# Side-chain swaps in a minibinder for a LexA family regulator

The target is a LexA family transcriptional regulator from Betaproteobacteria.

Target sequence: MVEYKDRLETAMKASGTSHQKLADALGVSYQAVKKVTDGKSKAFDAFNNARAARILGVTSDWLALGGTDIVQVESPVVPSGYVRLEHLSPTPSMGKGREMDSPVQLVQHLDVFEQWVREKVGSTNPSRIKILTGRGNSMSPTINDGDLVFVDVECRSIEAAGIYVLDVAGRLILKKAMILSSGTLIIRSDNIDEYPDEERYDLRHIADAITVCGKVMAWWSLRKG

Starting binder: PIYYMELHMSAVPPSITREQIEYFGRNLLIFNYPDADEEKIKVRIRKYPDGETMLVITTGEER

Computed backbone of the complex, before any changes:
């Protein structure tokens, strides 16, 4: 009886969220949202449903499946002295939700001390600074598996020594990188005991194989039990 | 289930209160373990002379 489009419109009205605002927050086109509210698409996929529900202040179960009463979750207010930064998941190999035919990027948020970010990361702009979870041990002991890594995603070129997020053949990796005066790009791991190899590229010949997604500005050491 | 985390932060500005650090620690645990019972989350705070802060965040037994 009450369709997904009706629940979505109800949640949008209750939260004061426009189609454009929702599209921007989801990272999809206006038309993608419009198709759902017009009924031309039956629903968002499982990941966008969860993200939309969080944005709109309702539970994902209610948005996806409905029920007798709207179930609202009060949107978190960002406390004074904090900045809300997006945590981006790399394209995960997740179980199939409804219908998935493209990579899905899950977006969560973390409130972080604004002054700490300004001082240690260098920018508090949430469109520029994103958080990633480090994976593997190739950057150990500098950045360990599970560490939270603060990335400037508007840095799209390697102009100085540093740790960068690279897209290599569709995979996101953290590497130490630098450019020698010769124009040679050097890419290596900090865990040289286990990863001693140093990759060397001529920047003029590698540009179509390696994409710089951002520069690592800071990280938090996080140990889990 | 019992969840446990340690977070090592570099120098924290002196204006940040204990209450703010506790709020942050609880949100970090829920961020990593969304099924955690918020009412059971405890945050312990250790500050070191060099300004480093360690948060111990758990839903386990506290004494």

All structures here, and every gain, loss or tie in binding, are computed rather than measured.

## 1. Positions 5 and 7

The first candidate has glutamate in place of Met5 and methionine in place of Leu7, both in the binder's first strand. Met5 rests on target Leu222, and Leu7 on Trp220 and Leu222.

Predicted binding is weaker, so the starting design remains the incumbent. The binder shifts: Glu5 forms a salt bridge with target Lys224, while Met7 contacts Leu222, Arg223 and Lys224 but leaves Trp220. Lost nonpolar packing may outweigh the new charge pair.

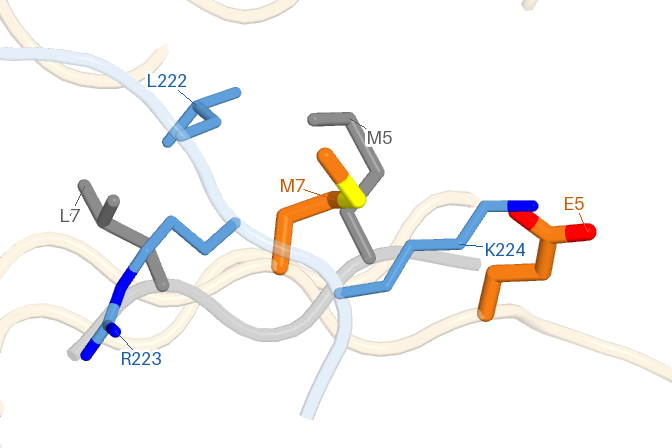
Glutamate for Met5 and methionine for Leu7 beside target Leu222, Arg223 and Lys224, with old side chains gray, new ones orange and target residues blue. Each close-up shows one of several predicted models, with close polar atoms joined by dashes; only those that persist from model to model count as bonds in the text.

## 2. Position 11

Glutamate goes in place of the binder's Ala11, a loop residue that only grazes target Trp116.

This candidate is predicted to bind more tightly and becomes the incumbent. Glu11 hydrogen-bonds to target Trp116 and lies against Trp220. Closer contact with Trp220 may be part of the benefit.

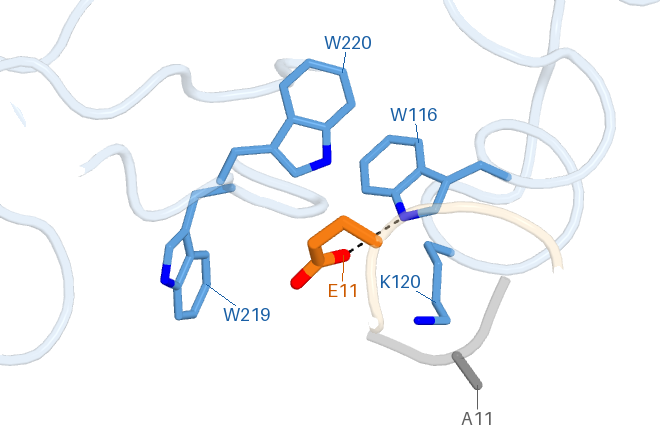
Glutamate for Ala11, with target Trp116, Lys120, Trp219 and Trp220.

## 3. Position 28

In the binder's first helix, valine stands in place of Leu28, which contacts target Leu110 and Trp220.

The swap is predicted to be strongly deleterious and is dropped. Val28 only brushes target Leu110 and Leu148. It is probably too short to fill this hydrophobic site, and its branched shape suits helices less well.

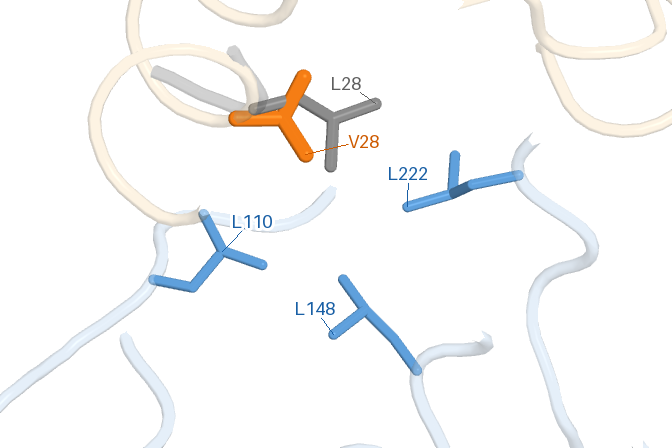
Valine for Leu28, with target Leu110, Leu148 and Leu222.

## 4. Positions 1 and 16

This candidate carries glutamine in place of Pro1 and alanine in place of Ile16. Pro1 has no lasting target contact, while Ile16, in a loop, leans on target Phe113.

The modelled interaction gets stronger, and both swaps are kept. Gln1 stays free, and Ala16 still touches target Phe113. Binder Val12 now also meets Phe113, and binder Ser15 hydrogen-bonds to target Gln115. A smaller residue may let the loop settle closer, though neither swap is tested alone.

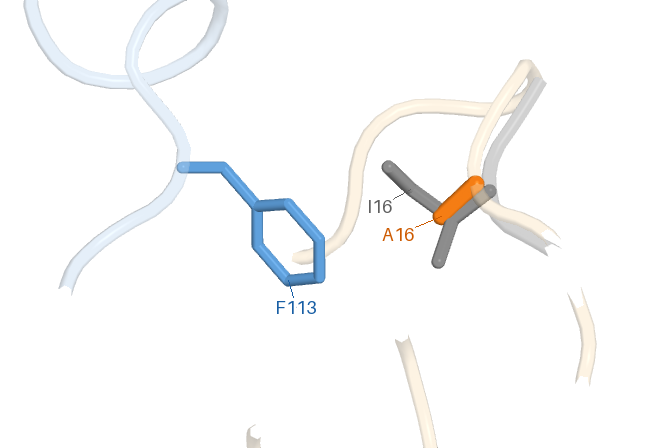
Alanine for Ile16, with target Phe113.

## 5. Positions 11 and 24

Valine goes in place of Glu11, and leucine in place of Phe24. Glu11 engages target Trp116 and Trp220; Phe24, in the first helix, sits against Phe113 and Trp220.

The pair is predicted to be neutral, and the incumbent stays. Val11 keeps target Trp220 without the hydrogen bond to Trp116. Leu24 contacts target Phe113 and Tyr82, bonding to the latter through its backbone. A nonpolar side chain without a ring thus seems adequate here, unless the swaps offset each other.

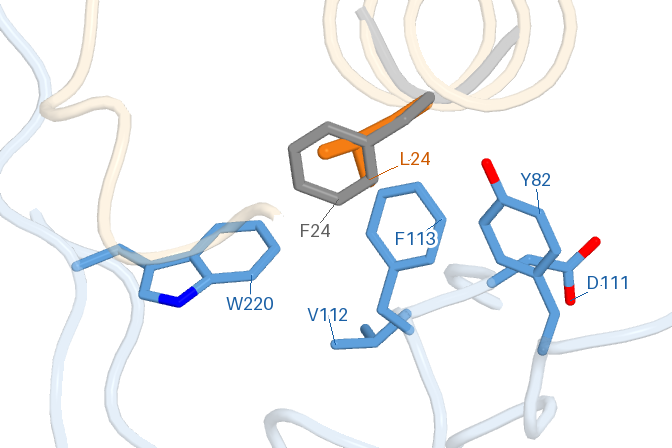
Leucine for Phe24, with target Tyr82, Asp111, Val112, Phe113 and Trp220.

## 6. Positions 5 and 11

Next come glutamine in place of Met5, which rests on target Leu222, and serine in place of Glu11, the partner of Trp116 and Trp220.

Predicted binding is essentially unchanged, so neither is adopted. Gln5 skims target Leu222 and Arg223, and Ser11 retains only Trp220. The hydrogen bond to Trp116 appears dispensable.

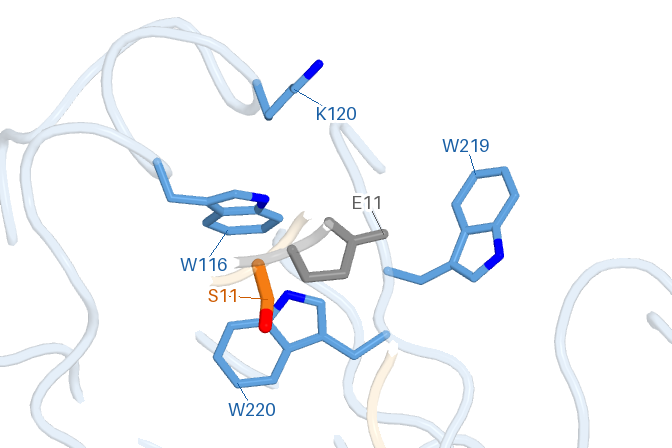
Serine for Glu11, with target Trp116, Lys120, Trp219 and Trp220.

## 7. Positions 24 and 38

The binder receives tyrosine in place of Phe24, which touches target Phe113 and Trp220, and serine in place of Glu38, a loop residue without steady contacts.

The combination is computed to be very unfavorable and is discarded. Tyr24 keeps both partners and adds target Tyr82 and Val112, while Ser38 stays free. These contacts do not explain the loss. Burying a hydroxyl without a partner could be costly, but the serine may also contribute.

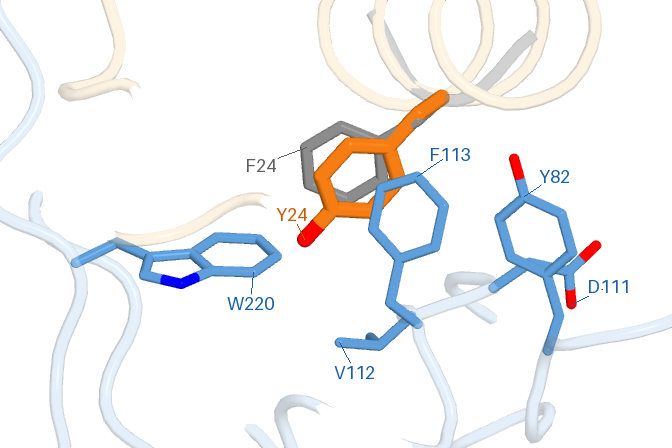
Tyrosine for Phe24, with target Tyr82, Asp111, Val112, Phe113 and Trp220.

## 8. Position 24

The sole swap is asparagine in place of the binder's Phe24, the ring lying against target Phe113 and Trp220.

Predicted binding is far weaker, and the incumbent stands. No reliable bound arrangement emerges, so new contacts cannot be assigned. A small polar amide is presumably a poor match for this aromatic surface.

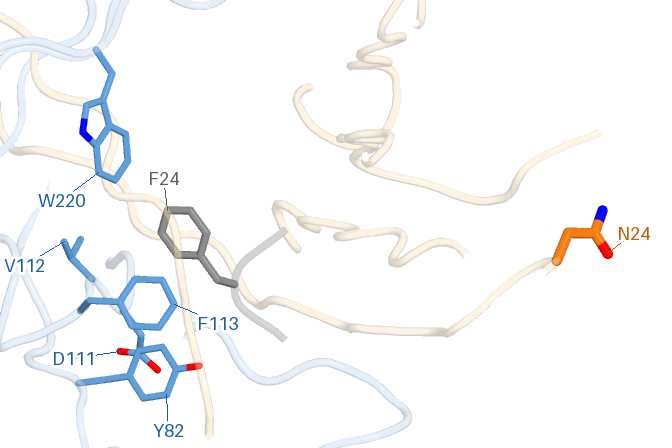
Asparagine for Phe24, overlaid on the earlier pose, with target Tyr82, Asp111, Val112, Phe113 and Trp220.

## 9. Positions 23 and 37

This candidate has tryptophan in place of Tyr23 and glutamate in place of Asp37. Tyr23, in the first helix, contacts target Pro79, Tyr82 and Asp111, hydrogen-bonding to the last; Asp37 is a loop residue with no regular partner.

It is predicted to bind more weakly and is set aside. Trp23 touches the same three target residues but lacks the hydrogen bond, the likeliest cause since Glu37 remains unengaged.

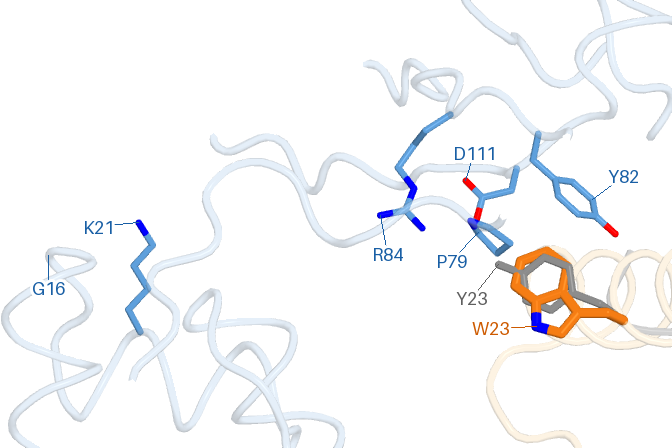
Tryptophan for Tyr23, with target Gly16, Lys21, Pro79, Tyr82, Arg84 and Asp111.

## 10. Positions 11 and 39

Asparagine stands in place of Glu11, which engages target Trp116 and Trp220, and aspartate in place of Glu39, a loop residue without stable contacts.

The modelled interaction gets much weaker, and both are rejected. Asn11 leaves the tryptophans to hydrogen-bond with target Glu119, while Asp39 stays free. Binder Ala16 and Gln20 lose target Phe113, suggesting that the loop around position 11 is drawn away from the aromatic surface.

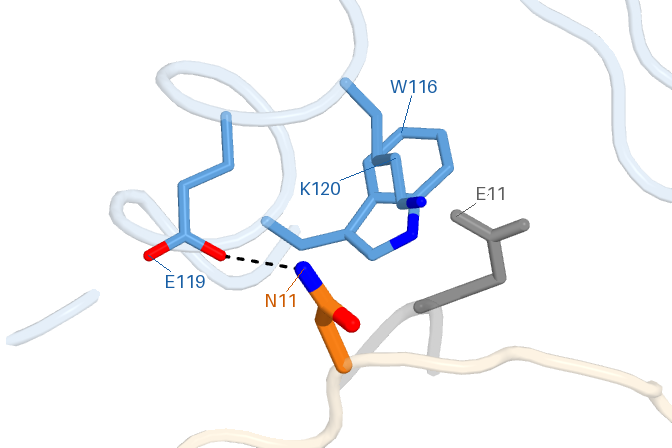
Asparagine for Glu11, with target Trp116, Glu119 and Lys120.

## 11. Positions 13 and 31

Glutamate goes in place of Pro13, and tyrosine in place of Phe31. Loop residue Pro13 touches target Phe113, Gln115 and Trp116; Phe31, in the first helix, nestles among His87, Gln108, His109, Leu110 and Leu148.

Together they are predicted to be deleterious, leaving the incumbent in place. Glu13 loses target Trp116, while Tyr31 hydrogen-bonds to His87 and adds Ile131. Losing proline's rigidity or adding polarity at either site could be responsible.

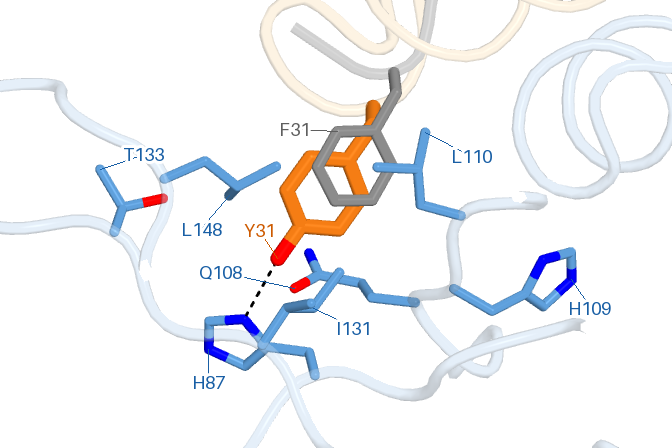
Tyrosine for Phe31, with target His87, Gln108, His109, Leu110, Ile131, Thr133 and Leu148.

## 12. Positions 11 and 19

Here the binder has alanine in place of Glu11, the partner of target Trp116 and Trp220, and lysine in place of Glu19, a helix residue with no steady target contact.

Predicted binding is stronger, making this candidate the incumbent. Ala11 lies against target Trp220, and Lys19 remains unengaged. The contacts offer no clear explanation. Removing two negative charges and adding a positive one may improve the electrostatics, but neither swap can be credited alone.

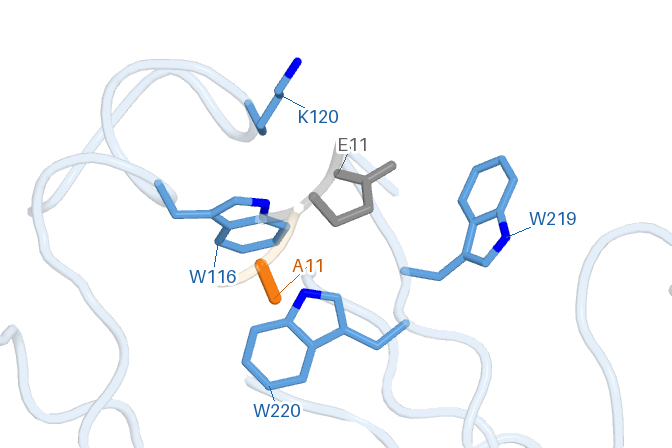
Alanine for Glu11, with target Trp116, Lys120, Trp219 and Trp220.

## 13. Positions 37 and 38

One binder loop receives leucine in place of Asp37 and isoleucine in place of Glu38. Asp37 has no lasting contact, and Glu38 now just grazes target Ser60.

The swaps are predicted to be neutral and are not retained. Leu37 brushes target Ala50, and Ile38 rests on Thr59 and Val73. These peripheral contacts apparently add little.

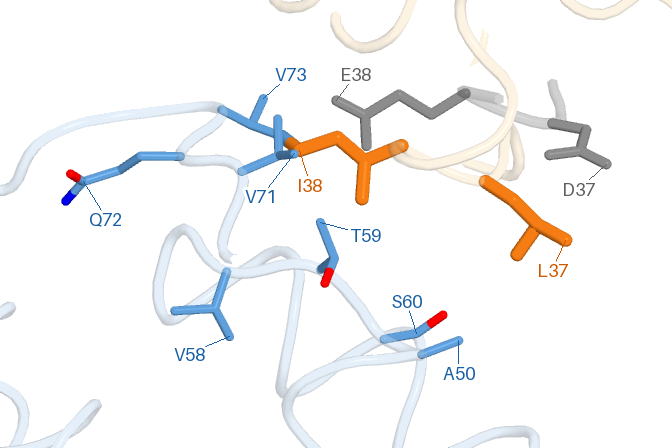
Leucine for Asp37 and isoleucine for Glu38, with target Ala50, Val58, Thr59, Ser60, Val71, Gln72 and Val73.

## 14. Positions 23 and 36

Arginine goes in place of Tyr23, which contacts target Pro79 and Tyr82 and hydrogen-bonds to Asp111, and isoleucine in place of Ala36, an unengaged loop residue.

The result is computed to be unfavorable, so the incumbent holds. Arg23 only skims target Pro79 and Tyr82 and forms no salt bridge with Asp111; Ile36 stays free. Losing both the ring packing and the hydrogen bond is the probable cause.

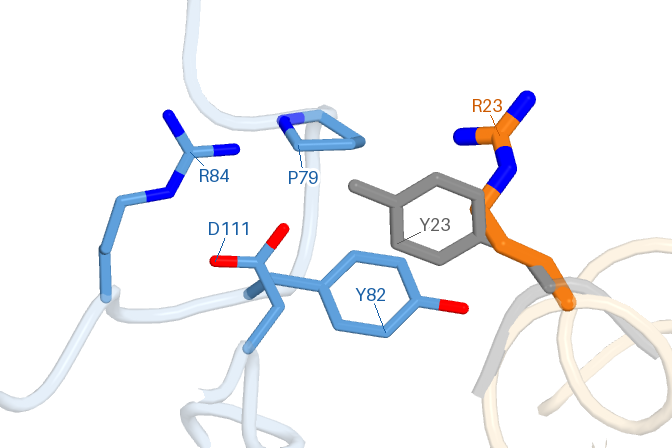
Arginine for Tyr23, with target Pro79, Tyr82, Arg84 and Asp111.

## 15. Positions 5 and 28

This candidate combines glutamate in place of Met5, now touching target Leu222 and Lys224, with valine in place of Leu28, which rests on Leu110.

It is predicted to bind more weakly and is not kept. Glu5 makes only glancing contact with target Leu222, Arg223 and Lys224, as does Val28 with Leu110 and Trp220. Given the third candidate, valine alone could explain the loss.

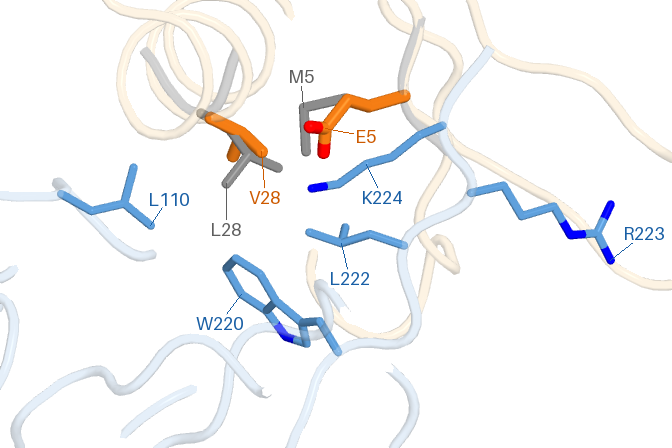
Glutamate for Met5 and valine for Leu28, with target Leu110, Trp220, Leu222, Arg223 and Lys224.

## What the predictions favor

The best design is the twelfth candidate, which carries Gln1, Ala16 and Lys19, with position 11 back at alanine. It is predicted to bind much more tightly than the starting design, through a confidently modelled interface.

Final binder: QIYYMELHMSAVPPSATRKQIEYFGRNLLIFNYPDADEEKIKVRIRKYPDGETMLVITTGEER

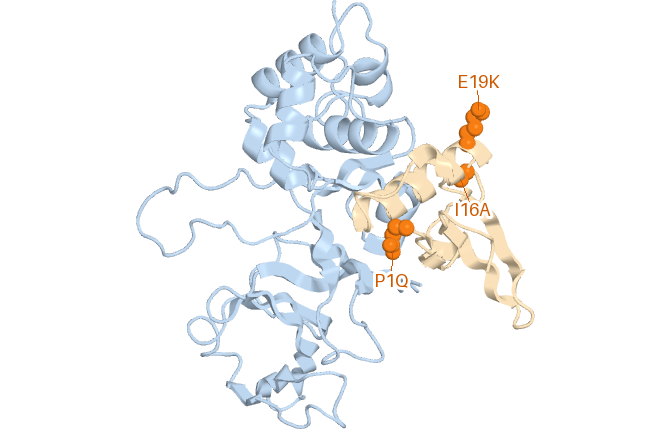
The final complex, with the target pale blue, the binder pale orange and side chains that differ from the start as orange spheres.

The predictions favor a binder strand paired with the target's C-terminal end. Binder Tyr4 and Glu6 make backbone hydrogen bonds to target Gly225 and Arg223, and Glu6 adds a salt bridge to Arg223. Binder Met5 and Leu7 cover target Leu222; glutamine appears tolerated at position 5, whereas both candidates with glutamate there are predicted to bind more weakly.

In the following binder loop, compact nonpolar residues serve well: Ala11 against target Trp220, and Val12, Pro13 and Ala16 around Phe113. Position 11 accepts several side chains, provided, it seems, that contact with Trp220 survives.

The binder's helix looks more demanding. The predictions favor tyrosine at 23, for packing and a hydrogen bond to target Asp111; phenylalanine, or perhaps leucine, at 24 against Phe113; leucine at 28 against Leu110; and, less certainly, phenylalanine at 31 near Leu110 and Leu148. They argue against polar groups at 24, shortening Leu28 to valine and replacing Tyr23 with tryptophan or arginine, and show no gain from extra hydrophobic contacts at 37 and 38.